The target is a NIF system FeS cluster assembly NifU C-terminal domain-containing protein from Actinomycetes.

Target sequence: MSELVDSATVDAALLQFTEMMATDGYVLSWSLSGEAAVVVRIDATADACADCLVPKPVIEAIMASALESTPYSLDHVVLPAGGH

Starting minibinder sequence: PHNSNFIRAIRLMLETIEELKERVRGNPELREALQELYDELEEILAEGDPSTRAEIFIEIVRRFWRIVKRVKRQ

In silico complex, binder last:
Amino acid sequence: MSELVDSATVDAALLQFTEMMATDGYVLSWSLSGEAAVVVRIDATADACADCLVPKPVIEAIMASALESTPYSLDHVVLPAGGH
Amino acid sequence: PHNSNFIRAIRLMLETIEELKERVRGNPELREALQELYDELEEILAEGDPSTRAEIFIEIVRRFWRIVKRVKRQ
């Protein structure tokens, strides 16, 4: 059956980070990689500062912490290719 | 244990701040801002209230994100 509440829960947990990153030209999205694991994807738009991203291990720890209030856990983060 | 990702995130931010301070040795205002955030993160680690952690965490991440951008754009 439909479990749309679970998607809203992840959306809410990541919302402020999504908005923060959008201010800098990054697009945050996510998908399930299994029953309860989330892959977070960050894409850079043309306006993004290619060298301004926080290091990947820090981003992963932040995302994992944000998801701790949910039934989901972080699988990993996919970053955009290095900058231009 | 419980909330280990929060602690790991804070510790990694502290490590990153130390690295960034080396990059900005000629910019005392930015070094001071980095030190201020460092000191605040240390205080957060010393406190143990998980509900306070969640509320403070969002604001700390915003400040950390902004300061990394400031360092890399200088």

All structures and outcomes here were computed, and none was confirmed by experiment.

## Round 1: positions 3 and 58

The binder edits were asparagine 3 to lysine and isoleucine 58 to histidine. Asn3, in a loop, grazed target Glu68; Ile58, in helix 3, packed against target Gln16 and Phe17. Next to the parent sequence, the variant was predicted to bind about equally well, and it was not kept. Lys3 had no lasting contact and His58 retained only target Gln16, suggesting that the lost contacts mattered little.

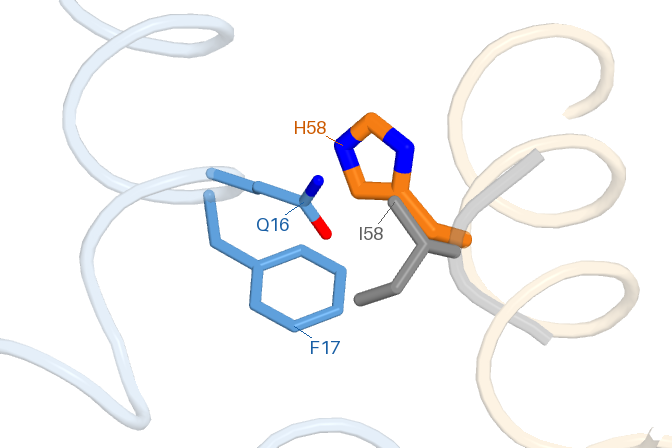
Isoleucine 58 to histidine beside target Gln16 and Phe17, with the old side chain gray, the new one orange and target residues blue. Here and below, any dashes link polar atoms that lie close in one sampled model; a bond that most other predictions lack is treated as absent in the text.

## Round 2: positions 58 and 64

Isoleucine 58 to asparagine came with phenylalanine 64 to methionine, in helix 3, where Phe64 lay against target Val54 and Val58. The pair seemed to hurt predicted binding and was dropped. Asn58 hydrogen-bonded to target Gln16, but Met64 only brushed the valines. The new bond may not have repaid the lost hydrophobic packing.

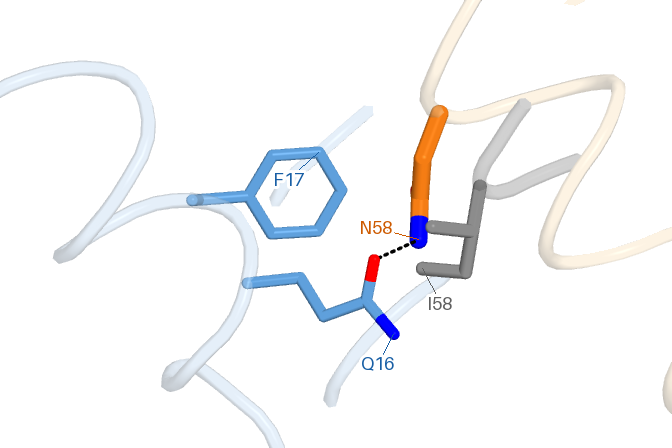
Isoleucine 58 to asparagine, with target Gln16 and Phe17.

## Round 3: positions 12 and 57

Leucine 12 to isoleucine accompanied phenylalanine 57 to leucine. Leu12, in helix 1, touched target Pro57 and Val58; Phe57, in helix 3, touched target Ile62 and Ser65. Together, the edits were a large setback for predicted binding and were discarded. Ile12 kept its partners, while Leu57 scarcely reached target Ser65 and lost Ile62. The smaller side chain may have left a gap, though neither edit was tested alone.

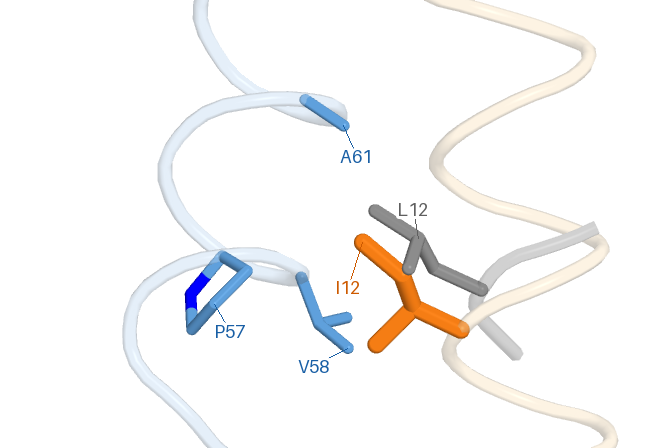
Leucine 12 to isoleucine, with target Pro57, Val58 and Ala61.

## Round 4: positions 57 and 68

Phenylalanine 57 to methionine replaced the same ring, and valine 68 to proline replaced a helix 3 residue resting on target Val54. Incorporating both sharply reduced predicted affinity, so the parent sequence stayed. The complex could not be modelled reliably. Proline lacks the backbone hydrogen that a helix needs, so it may have distorted helix 3.

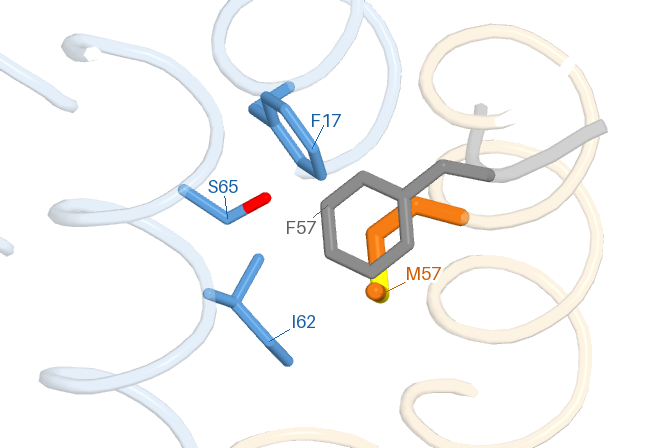
Phenylalanine 57 to methionine, with target Phe17, Ile62 and Ser65.

## Round 5: positions 16 and 72

The edits were threonine 16 to isoleucine and lysine 72 to glutamine. Thr16, in helix 1, touched target Pro55. Lys72, in helix 3, hydrogen-bonded to the backbone of target Asp51 and Leu53 and leaned on Cys52. The pair appeared to leave computed affinity lower and was dropped. Ile16 added target Val58, Gln72 only skimmed the target loop, and binder Ala9 lost target Ile62. Which change mattered was unclear.

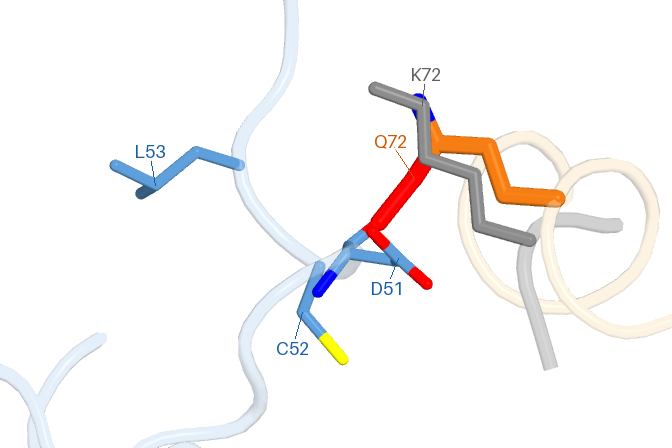
Lysine 72 to glutamine, with target Asp51, Cys52 and Leu53.

## Round 6: positions 62 and 64

Arginine 62 to phenylalanine and phenylalanine 64 to tryptophan altered helix 3 residues touching target Met20 and target Val54 and Val58, respectively. The predicted effect was much weaker binding, and neither was kept. No dependable binding geometry emerged; the bulky rings may have crowded the interface.

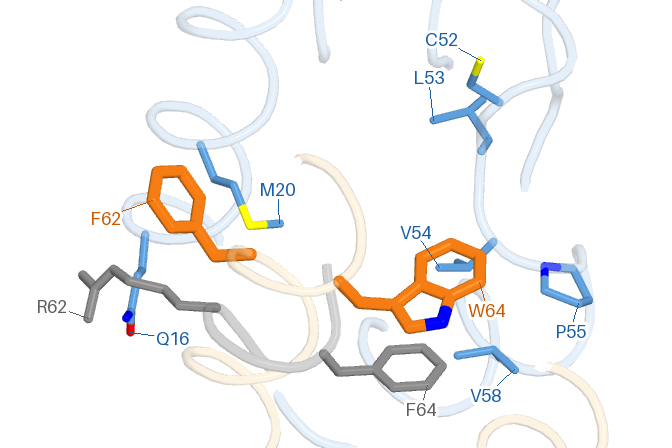
Arginine 62 to phenylalanine and phenylalanine 64 to tryptophan, with target residues including Met20, Val54 and Val58.

## Round 7: positions 64 and 65

Phenylalanine 64 to leucine was paired with tryptophan 65 to phenylalanine. Beside Phe64 and its target valines, Trp65 covered target Met20, Met21, Leu53, Val54 and Ile59 and hydrogen-bonded to Asp24. The variant was predicted to bind about as well as the parent sequence, which stayed. Leu64 held only target Val54. Phe65 lost target Ile59 and Asp24, and binder Lys69 lost its salt bridge to that aspartate. The remaining hydrophobic packing apparently sufficed.

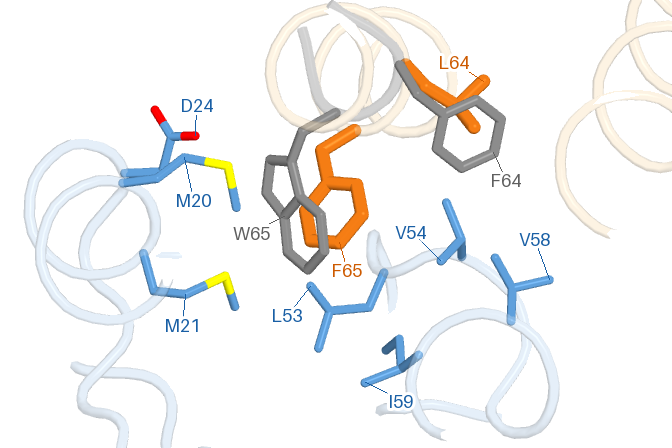
Phenylalanine 64 to leucine and tryptophan 65 to phenylalanine, with target residues including Met20, Asp24, Val54 and Val58.

## Round 8: positions 64 and 73

Phenylalanine 64 to arginine replaced the ring on the target valines, and arginine 73 to leucine replaced a helix 3 residue grazing target Cys52. These seemed to hurt predicted binding badly and were discarded. Arg64 retained only target Val54, Leu73 made no stable contact, and binder Val61 lost target Phe17. A charge probably suited this nonpolar patch poorly.

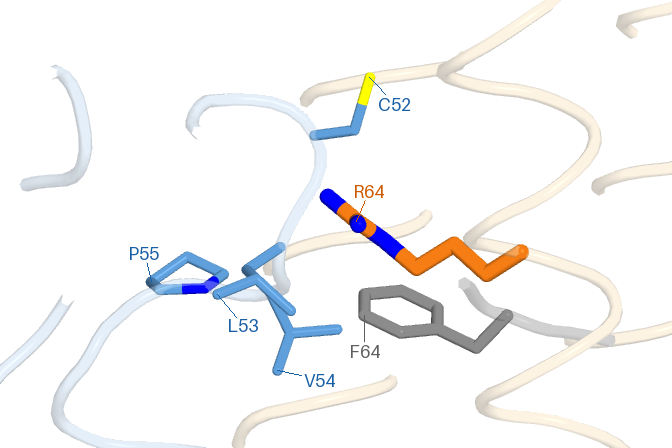
Phenylalanine 64 to arginine near target Leu53, Val54 and Pro55, with the old binder overlaid on the new pose.

## Round 9: positions 5 and 64

Asparagine 5 to arginine came with phenylalanine 64 to glycine. Asn5, in helix 1, touched target Ala64 and Ser65 and hydrogen-bonded to Glu68; Phe64 covered the target valines. In this binder, the pair was a major predicted setback and was dropped. The binder's placement became uncertain. Glycine offers no side chain and favors helices poorly, either of which could have contributed.

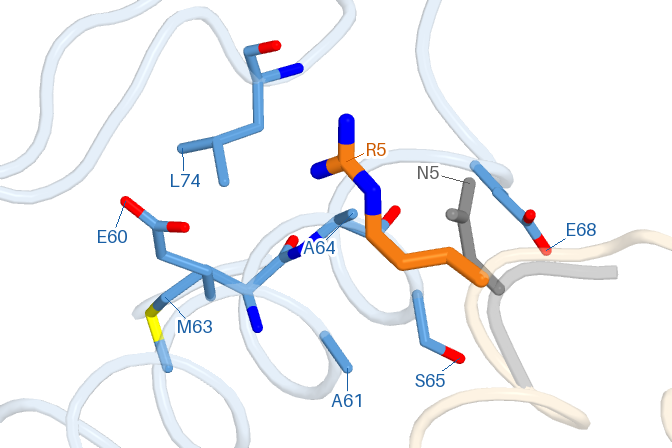
Asparagine 5 to arginine near target Ala64, Ser65 and Glu68, with the variant overlaid on the earlier design's pose.

## Round 10: position 72

Lysine 72 to glycine removed the side chain that met target Asp51, Cys52 and Leu53. Incorporating it hardly altered predicted affinity, and it was not carried forward. Gly72 made only faint contacts, while binder Arg73 gained target Cys49. The lysine's hydrogen bonds thus looked dispensable, making their loss an unlikely explanation for round 5.

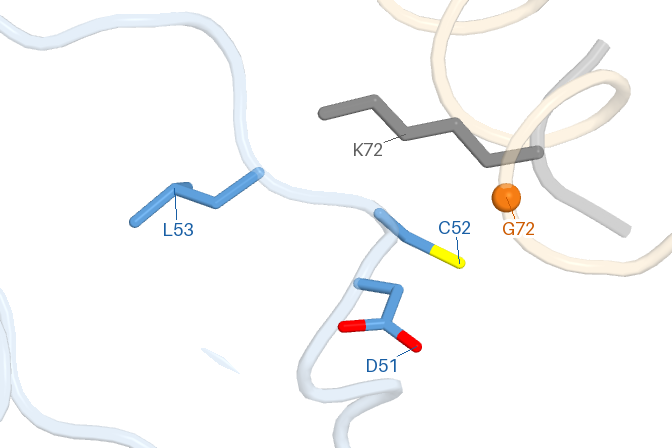
Lysine 72 to glycine, with target Asp51, Cys52 and Leu53.

## Round 11: positions 8 and 69

Arginine 8 to tyrosine accompanied lysine 69 to phenylalanine. Arg8, in helix 1, touched target Ala61; Lys69, in helix 3, formed a salt bridge with target Asp24. The edits appeared to leave computed affinity about where it was, and were not kept. Tyr8 retained target Ala61, and Phe69 lay against target Asp24 and Cys52. Either the salt bridge contributed little or new packing offset its loss.

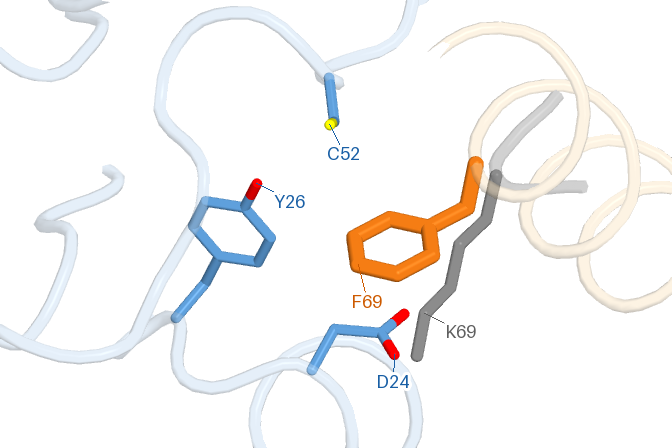
Lysine 69 to phenylalanine, with target Asp24, Tyr26 and Cys52.

## Round 12: positions 6 and 61

The edits were phenylalanine 6 to tryptophan and valine 61 to alanine. Phe6, in helix 1, brushed target Ser65 and Glu68; Val61, in helix 3, nestled against target Phe17, Met20 and Ile62. The predicted effect was weaker binding, so both were dropped. Trp6 remained peripheral, and Ala61 hardly reached the valine's partners, probably leaving this hydrophobic site underfilled.

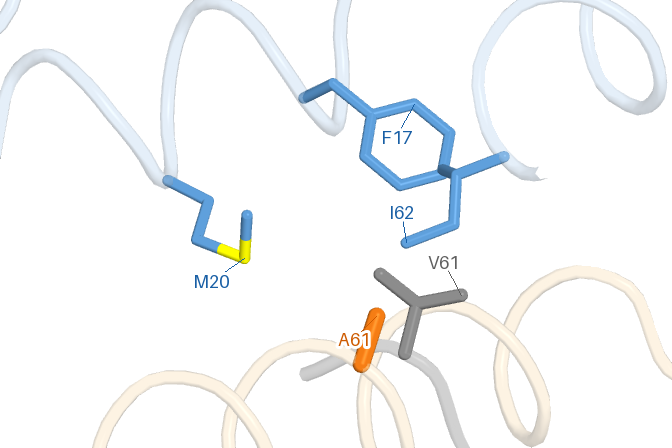
Valine 61 to alanine, with target Phe17, Met20 and Ile62.

## Round 13: positions 12 and 64

Leucine 12 to phenylalanine and phenylalanine 64 to tyrosine enlarged residues that shared target Val58. Against the parent sequence, the variant was predicted to bind far worse and was discarded. Phe12 kept target Pro57 and Val58, but Tyr64 held only Val54, and binder Arg8, Phe57 and Val61 lost contacts. Extra bulk or the polar hydroxyl may have unsettled the fit.

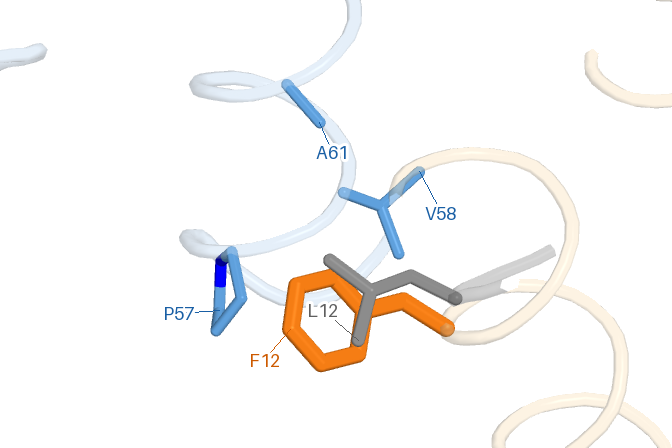
Leucine 12 to phenylalanine, with target Pro57, Val58 and Ala61.

## Round 14: position 68

Valine 68 to tyrosine changed a helix 3 residue that touched only target Val54. The edit seemed to help predicted binding, and the variant became the parent sequence. Tyr68 spread across target Cys52, Leu53, Val54 and Pro55, while binder Lys72 lost its hydrogen bonds to the target backbone. The ring's broader coverage of this largely nonpolar loop likely explained the gain.

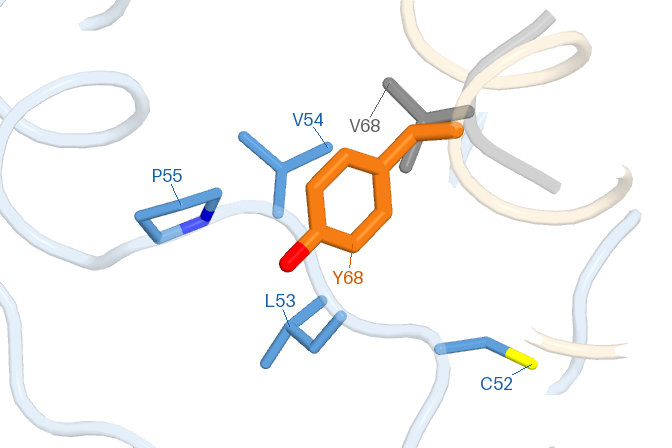
Valine 68 to tyrosine, with target Cys52, Leu53, Val54 and Pro55.

## Round 15: positions 12 and 57

Leucine 12 to isoleucine came with phenylalanine 57 to serine. Leu12 touched target Pro57 and Val58, and Phe57 now touched target Phe17, Ile62 and Ser65. The pair was a setback for predicted binding and was dropped. Ile12 kept its contacts, while Ser57 had no lasting ones. Losing the ring was a plausible cause, but Ile12, also present in round 3, could not be excluded.

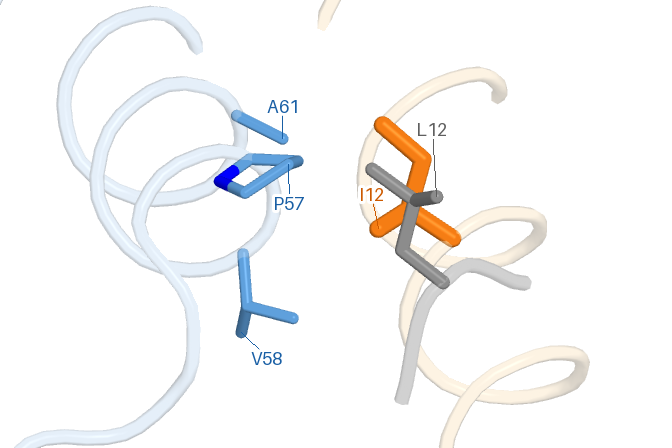
Leucine 12 to isoleucine, with target Pro57, Val58 and Ala61.

## Round 16: positions 1 and 65

Proline 1 to serine accompanied tryptophan 65 to phenylalanine. Pro1, in a loop, had no regular target partner; Trp65 still spanned target Met20, Met21, Asp24, Leu53, Val54 and Ile59. Incorporating both raised predicted affinity, giving a new parent sequence. Ser1 stayed uninvolved, while Phe65 gave up target Asp24 and Ile59 and gained Ile62. The smaller ring may have fitted better alongside binder Phe64 and Tyr68, both absent in round 7, but neither edit was isolated.

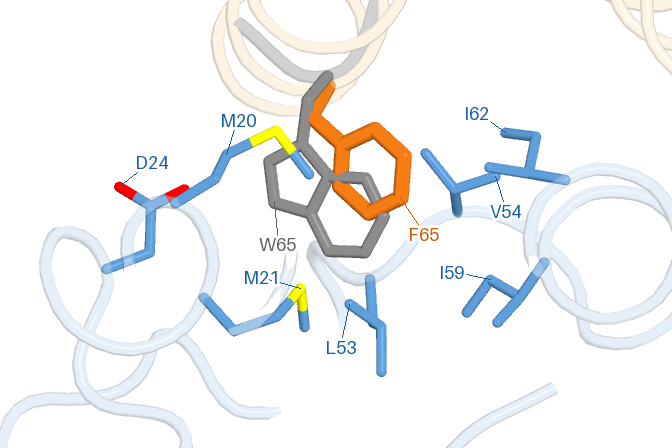
Tryptophan 65 to phenylalanine, with target residues including Met20, Asp24, Ile59 and Ile62.

## Round 17: positions 5 and 13

Asparagine 5 to isoleucine and methionine 13 to leucine both lay in helix 1. Asn5 hydrogen-bonded to target Glu68, and Met13 now only grazed target Val58 and Ile62. The pair appeared to leave computed affinity lower and was not kept. Ile5 still packed against target Ala64, Ser65 and Glu68, and Leu13 met target Val58. The hydrogen bonds to target Glu68 were gone, which may have contributed.

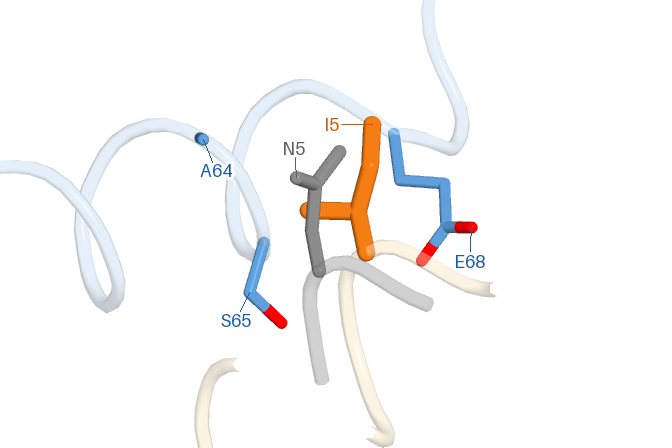
Asparagine 5 to isoleucine, with target Ala64, Ser65 and Glu68.

## What the predictions favored

The best design came from round 16 and was predicted to bind far better than the start. It carried proline 1 to serine, tryptophan 65 to phenylalanine and valine 68 to tyrosine.

Final sequence: SHNSNFIRAIRLMLETIEELKERVRGNPELREALQELYDELEEILAEGDPSTRAEIFIEIVRRFFRIYKRVKRQ

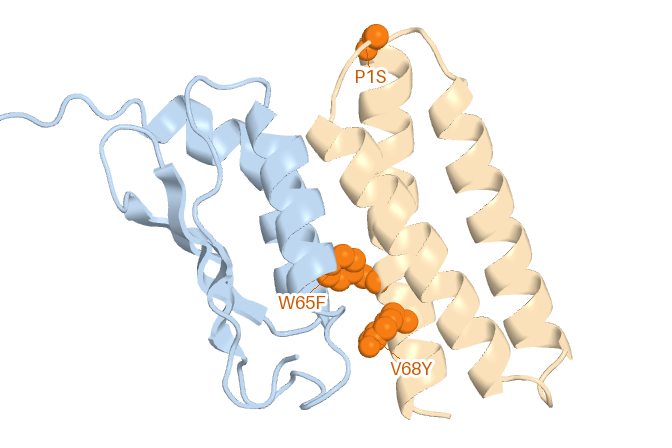
The final complex, with the target pale blue, the binder pale orange and side chains that differ from the start as orange spheres.

The predictions favored a hydrophobic face on binder helix 3. Phe57 met target Ile62, Val61 filled the space by target Phe17 and Met20, Phe64 covered target Val54 and Val58, and Phe65 reached target Met20, Met21 and Leu53. Tyr68, laid across the target loop from Cys52 to Pro55, was the only gain traced to a single edit. On helix 1, they favored keeping Leu12 against target Val58 and polar Asn5 beside target Glu68. Binder positions 8, 69 and 72 looked more tolerant.

The predictions disfavored variants that replaced Phe57, shrank Val61 or put proline or bulky Phe62 into helix 3. At position 64, only leucine appeared in a variant that held level. These warnings all came from paired edits, so the cost of each change alone remained uncertain.